Interviewer: The target is a DUF2807 domain-containing protein from Euryhalocaulis.

Target sequence: MKTKLLLAAAAGVLLSGTANAQDGDLLPLGSFDSLDVGGQFELEVTVGPEASVRIDASDKDADELSIEVKNGELDIDQRARFLGRTRSLDARITVTMPSLEEAEFSRGIDAAVSGDFTAPLEIDVSTGALVSFQGTCDSLSLDVSTGGELEARGLECREVSADASTGGVAELYASERFSGDASMGGVLDVYGDPASFDAESSMGGDVTRHR

Starting minibinder: MSRKEEFLIRFIINLIKMDERFYRFLEEIEAEPDPKKKKEMIKKFEEFFKEMNEFEEFILDQIN

The predicted pose of the binder on its target:
Amino acid sequence: MKTKLLLAAAAGVLLSGTANAQDGDLLPLGSFDSLDVGGQFELEVTVGPEASVRIDASDKDADELSIEVKNGELDIDQRARFLGRTRSLDARITVTMPSLEEAEFSRGIDAAVSGDFTAPLEIDVSTGALVSFQGTCDSLSLDVSTGGELEARGLECREVSADASTGGVAELYASERFSGDASMGGVLDVYGDPASFDAESSMGGDVTRHR
Amino acid sequence: MSRKEEFLIRFIINLIKMDERFYRFLEEIEAEPDPKKKKEMIKKFEEFFKEMNEFEEFILDQIN
Repeated sequence: MKTKLLLAAAAGVLLSGTANAQDGDLLPLGSFDSLDVGGQFELEVTVGPEASVRIDASDKDADELSIEVKNGELDIDQRARFLGRTRSLDARITVTMPSLEEAEFSRGIDAAVSGDFTAPLEIDVSTGALVSFQGTCDSLSLDVSTGGELEARGLECREVSADASTGGVAELYASERFSGDASMGGVLDVYGDPASFDAESSMGGDVTRHR
Repeated sequence: MSRKEEFLIRFIINLIKMDERFYRFLEEIEAEPDPKKKKEMIKKFEEFFKEMNEFEEFILDQIN
């Protein structure tokens, strides 16, 4: 039985930013406000008025990607090859979504996210994922673990609650309130000079307040 | 530098940082005078070590 490859090629044809609006939308996706992304490729997410997904990859690399929306969550996953091996893909996925409430990033993803986040934001970064966030935020709940890295100094949140473990590392900005725990080699670097600062560290963890 | 090399170097740097923190935890265990508390810390040390091995295995899968 031949598996029909779901491929939304960028219409490449359009060239500047206009191509992404035409083609990412070729996927018949339901609405979503959550992300679960894992695999060794590049992801760009922008909070904007319309939902779209665009894939820029060769046919070979696209065959290794699985993309679906289920229960309001966009799942982007890299399928294991024969014998369970994975490899770095030369693929870039561009997502636009009206709002983001929850996101999981794992298994080496290289992701950049931007927007103004007015609802409570929950982020999980693990297993070697490298994620950057830019914009503004009211409240952030973060879990960073297993060699994951979050670069969110440019995400200006009012309140942040963070847990870093198992070598997870995060740079964060909190203008009013920070609470967090760094354990098992986790590292939290906190900017924004929040008046309320409550942090614990144990088991080789480290929390640093930057002024 | 190739994309694969960039990913791998990033993972290895993160592993080195975890090793540094791992040794700091060992120092905390040796310094703990309460035998019951020390025993609980050793149990947590075993968990940390186990999770580090999982990350190492993830890295090794990239090489092959």

Designer: The structures and binding effects described here, however plausible, are computed predictions, not measurements.

Interviewer: If the binder's Phe11Leu is the only edit, does binding stay the same?

Designer: Yes, it is predicted to stay about the same. In helix 1, Phe11 lies against the target's loop residues Gly108 and Gly128. Leucine reaches only Gly128, apparently at little cost. The starting design remains the current lead.

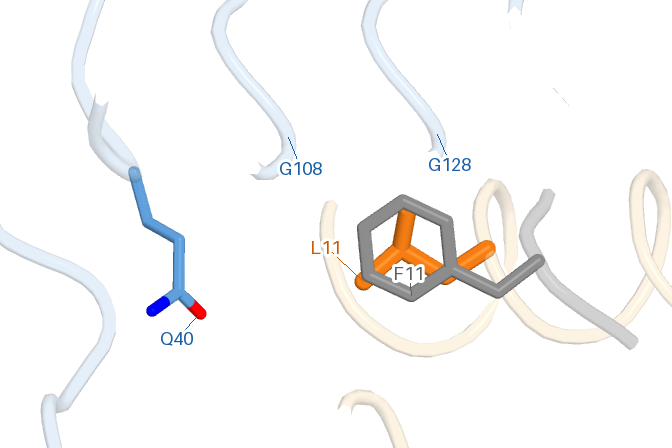
Phe11Leu near target Gln40, Gly108 and Gly128, with the old side chain gray, the new one orange and target residues blue. Dashes in these pictures mark polar contacts in a single prediction; the text goes by what most predictions agree on, which may be fewer bonds.

Interviewer: What's the verdict on Arg3Phe+Arg10His?

Designer: Unfavorable: weaker predicted binding. In helix 1, Arg3 forms salt bridges with target Glu42 and Asp90, while Arg10 hydrogen-bonds to the target backbone at Gly108 and Gly128. The variant cannot be placed reliably. Losing long, positive side chains may explain this, but neither edit can be singled out.

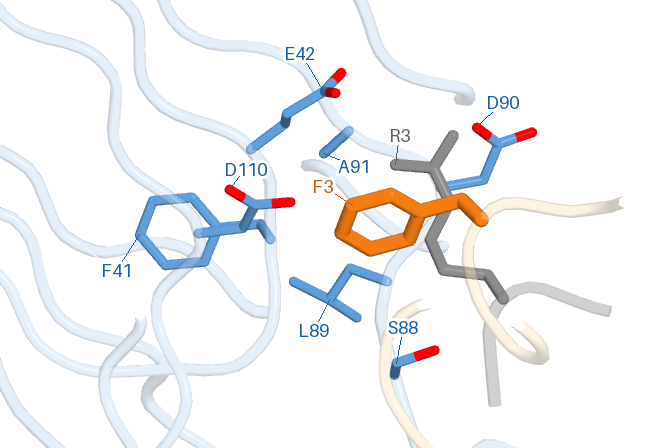
Arg3Phe near target Glu42, Ser88 and Asp90.

Interviewer: What outcome is expected for Phe58Trp?

Designer: Probably improved binding. This helix 2 position rests on target Arg107 and Thr127 with either ring, and the larger indole may cover them better. Elsewhere, binder Lys4 gains a backbone hydrogen bond to target Ser88, and binder Phe7 and Phe11 gain contact with target Ser88 and Gln40, respectively. This becomes the current lead.

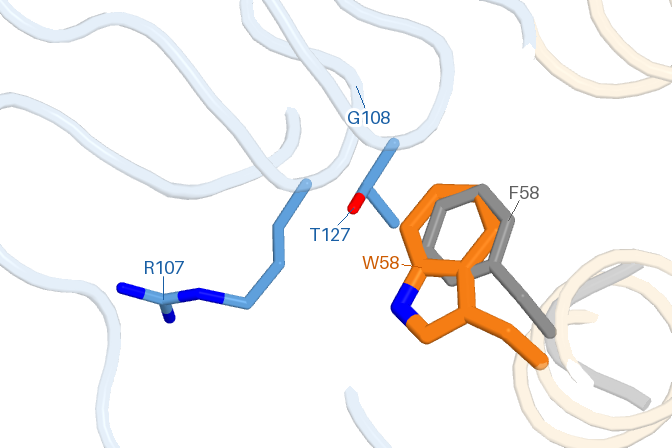
Phe58Trp beside target Arg107, Gly108 and Thr127.

Interviewer: Does Phe11Gln+Gln62Ser impair binding?

Designer: No, predicted binding is left intact. Gln11 trades the ring's broader packing for a hydrogen bond to the target's Gly128 backbone. In helix 2, Gln62 hydrogen-bonds to target Gln40 and Thr86, whereas serine keeps only the Gln40 bond. Neither edit is kept.

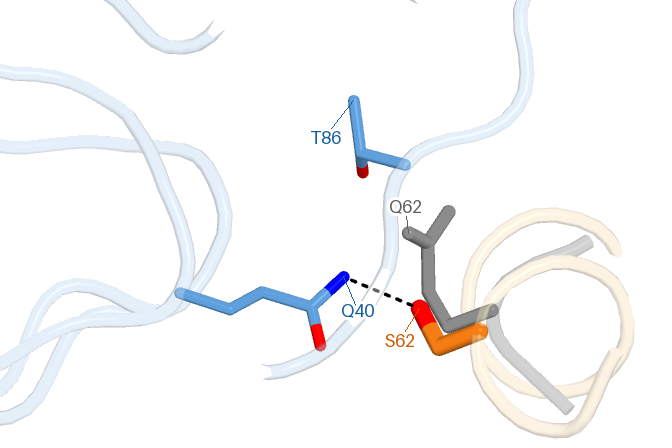
Gln62Ser beside target Gln40 and Thr86.

Interviewer: What affinity change is expected for Gln62Ser alone?

Designer: A decrease, so the current lead stands. The shorter serine again loses the bond to target Thr86 and the packing against Gln40. That may be the cost, and Gln11 may offset it in the previous variant.

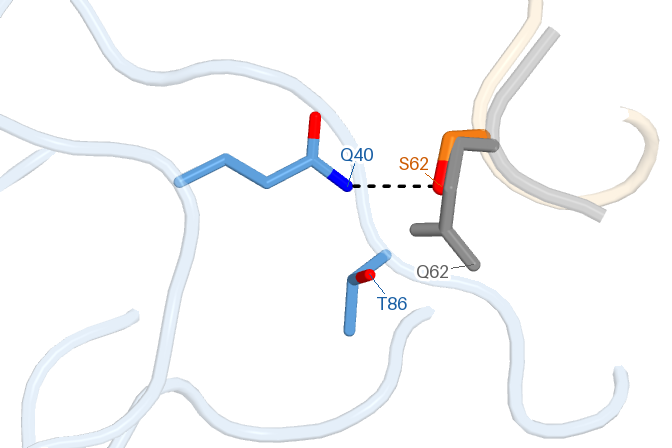
Gln62Ser with target Gln40 and Thr86.

Interviewer: Would Asn64Asp tighten or loosen the grip?

Designer: Neither, the prediction suggests. Asn64, at the binder's tail, leans on target Arg85. Aspartate only grazes it, forming no salt bridge despite the opposite charge. The edit is dropped.

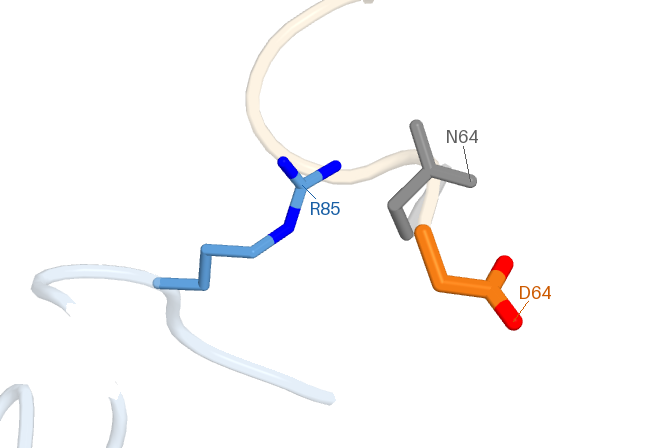
Asn64Asp near target Arg85.

Interviewer: With Glu28Met as the only difference, does binding hold steady?

Designer: No, it is predicted to decrease. Glu28 in helix 1 just brushes target Gly204, and methionine does little more at Met203 and Gly204, so local contacts don't explain the result. Farther away, the binder loses contacts with target Ser88 and Gly128. Glutamate stays.

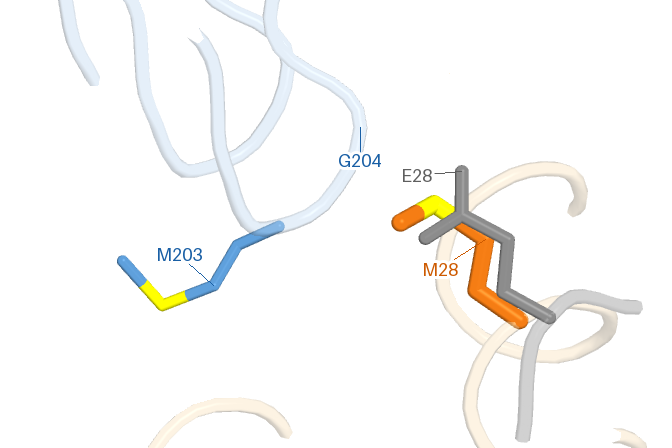
Glu28Met near target Met203 and Gly204.

Interviewer: What's the verdict on Lys4Gln+Arg24Lys?

Designer: Favorable: stronger modelled binding, and both helix 1 edits join the current lead. Gln4 keeps the backbone hydrogen bond to target Ser88. Arg24 has no lasting contact, and Lys24 only skims target Gly204 and Gly205. The contacts neither explain the gain nor show which edit supplies it.

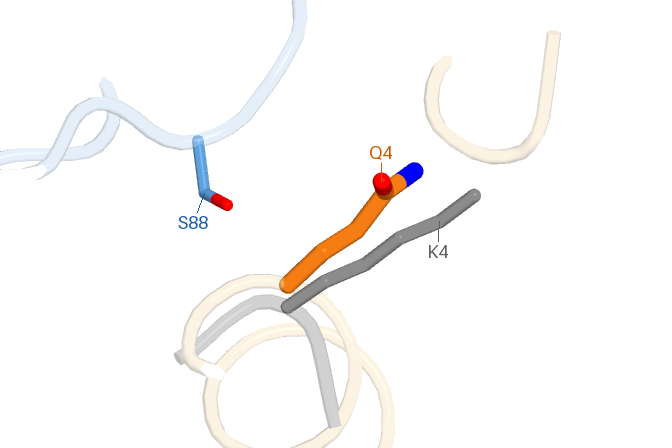
Lys4Gln beside target Ser88.

Interviewer: What should we expect from Lys44Ser+Trp58Ser?

Designer: Probably greatly diminished binding. In helix 2, Lys44 lies against target Met203, and Trp58 against Arg107 and Thr127. The variant has no dependable bound arrangement. Serines are plausibly too small to replace that packing, though each edit's share is unknown. Both are discarded.

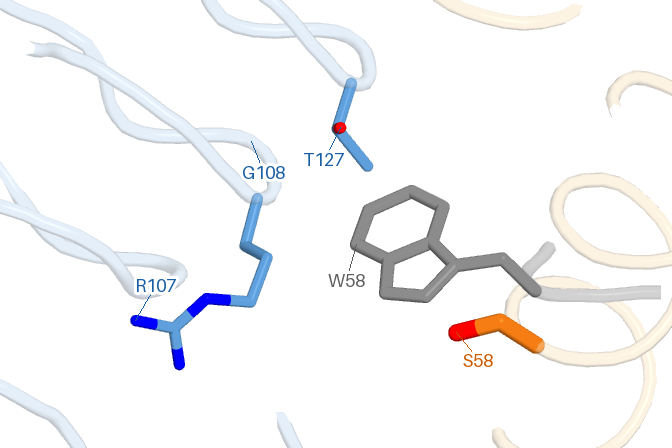
Trp58Ser near target Arg107, Gly108 and Thr127.

Interviewer: Does Asn14Ala+Lys17Arg impair binding?

Designer: No, it improves predicted binding. In helix 1, Asn14 hydrogen-bonds to the backbone of target Gly147, where alanine simply nestles. Lys17 has no stable partner, but Arg17 forms a salt bridge with target Glu149. Meanwhile, binder Arg21 exchanges its salt bridge with target Asp206 for a bond to the Gly204 backbone. Snug packing and the new charge pair may both help, and the edits enter the current lead together.

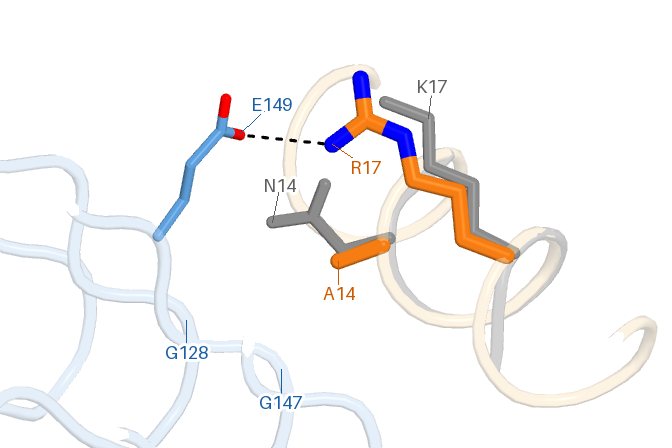
Asn14Ala+Lys17Arg near target Gly128, Gly147 and Glu149.

Interviewer: What is the expected affinity change for Arg3Pro+Asn64Asp?

Designer: None to speak of. Proline gives up Arg3's salt bridge with target Glu42 and its bond to the Leu89 backbone, scarcely reaching Ser88. Binder position 64 stays marginal. Neither edit is kept, but Arg3 looks dispensable here, hinting that Arg10His is the costlier half of Arg3Phe+Arg10His.

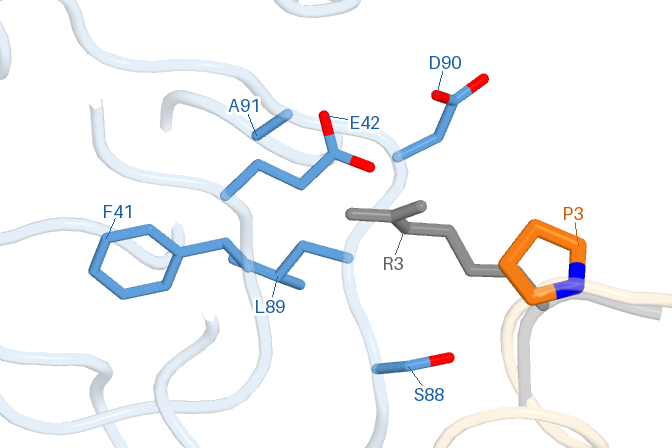
Arg3Pro near target Glu42, Ser88, Leu89 and Asp90.

Interviewer: Would Asp61Asn+Gln62Ser tighten or loosen the grip?

Designer: Likely neither, as modelled, so the current lead stands. Position 61 in helix 2 hardly meets target Arg85 either way, and Ser62 keeps the bond to target Gln40 but loses Thr86. Asn61 or the newer lead may cushion that loss; the contacts don't settle it.

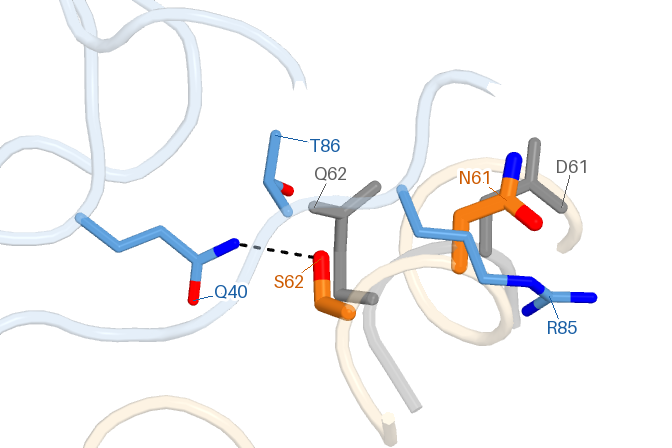
Asp61Asn+Gln62Ser near target Gln40, Arg85 and Thr86.

Interviewer: If Arg10Ile+Arg21Leu is the only difference, is binding the same?

Designer: No, it is predicted to fall sharply. Arg10 bonds to the target backbone at Gly108 and Gly128 and lies along Leu130. Arg21 bonds to target Gly204 and covers Gly185 and Val187. The variant finds no convincing placement, perhaps because hydrocarbon side chains cannot donate those hydrogen bonds. Both arginines stay.

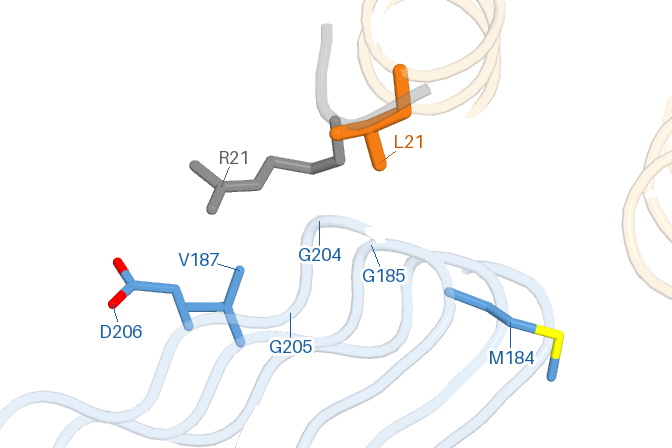
Arg21Leu near target Gly185, Val187, Gly204 and Asp206.

Interviewer: What's the verdict on Phe11Gln+Gln62Ser in this newer lead?

Designer: Indifferent: no real predicted change. Gln11 again exchanges packing at target Gln40 and Gly108 for a bond to the Gly128 backbone, possibly balancing Ser62's loss of target Thr86. The pair is not adopted.

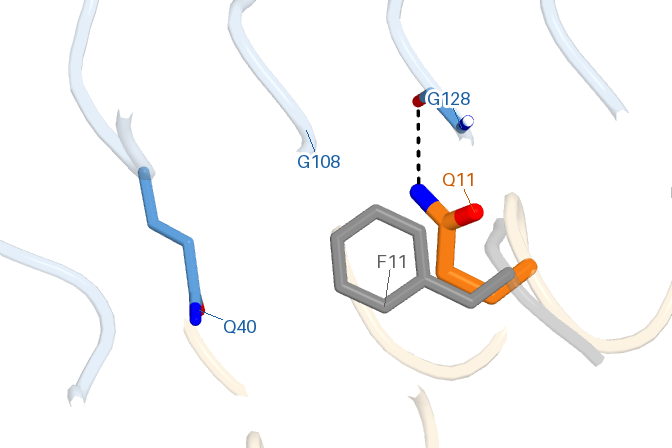
Phe11Gln beside target Gln40, Gly108 and Gly128.

Interviewer: What is the expected outcome of Arg21Asn?

Designer: Probably diminished binding. Asparagine still touches target Gly185 but loses Val187 and the Gly204 backbone bond, and binder Arg17 loses its salt bridge with target Glu149. Polarity without arginine's reach and charge seems insufficient, so Arg21 stays.

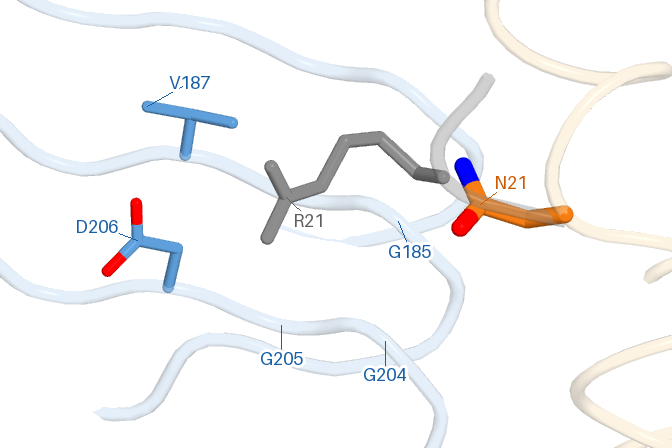
Arg21Asn near target Gly185, Val187 and Gly204.

Interviewer: Which design is best overall?

Designer: The one carrying Lys4Gln+Asn14Ala+Lys17Arg+Arg24Lys+Phe58Trp. Its predicted binding is far better than the starting design's, and its interface is modelled with confidence.

Final sequence: MSRQEEFLIRFIIALIRMDERFYKFLEEIEAEPDPKKKKEMIKKFEEFFKEMNEFEEWILDQIN

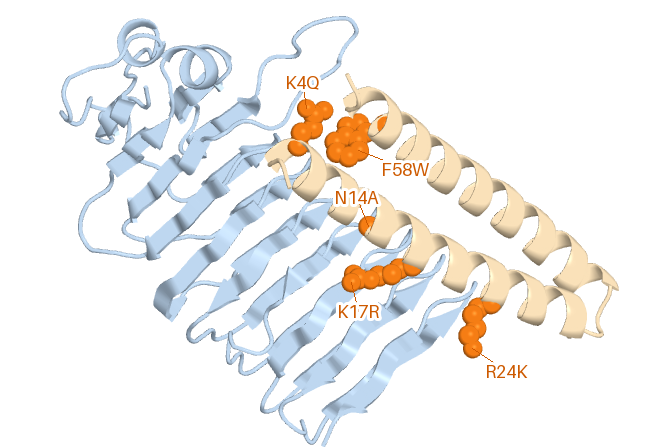
The final complex, with the target pale blue, the binder pale orange and side chains that differ from the start as orange spheres.

Interviewer: What does this target want from a binder?

Designer: The predictions favor two helices covering its glycine-rich loops, where the backbone is accessible. On helix 1, they favor long, positive hydrogen-bond donors: Arg10 for target Gly108 and Gly128, Arg21 for Gly204, and Arg17 for Glu149, alongside a small binder Ala14. On helix 2, they favor a large aromatic at 58 against target Arg107 and Thr127 and, depending on context, glutamine at 62 for target Gln40 and Thr86.

Binder Phe7, Met18, Phe25, Phe48 and Phe55 supply hydrophobic packing, though no variant tests them, while positions 3, 11 and 64 tolerate some change. The predictions argue against shortening Arg21, replacing Arg10 and Arg21 together with hydrophobic residues, combining Arg3Phe with Arg10His, shrinking Lys44 and Trp58 together, or putting methionine at 28.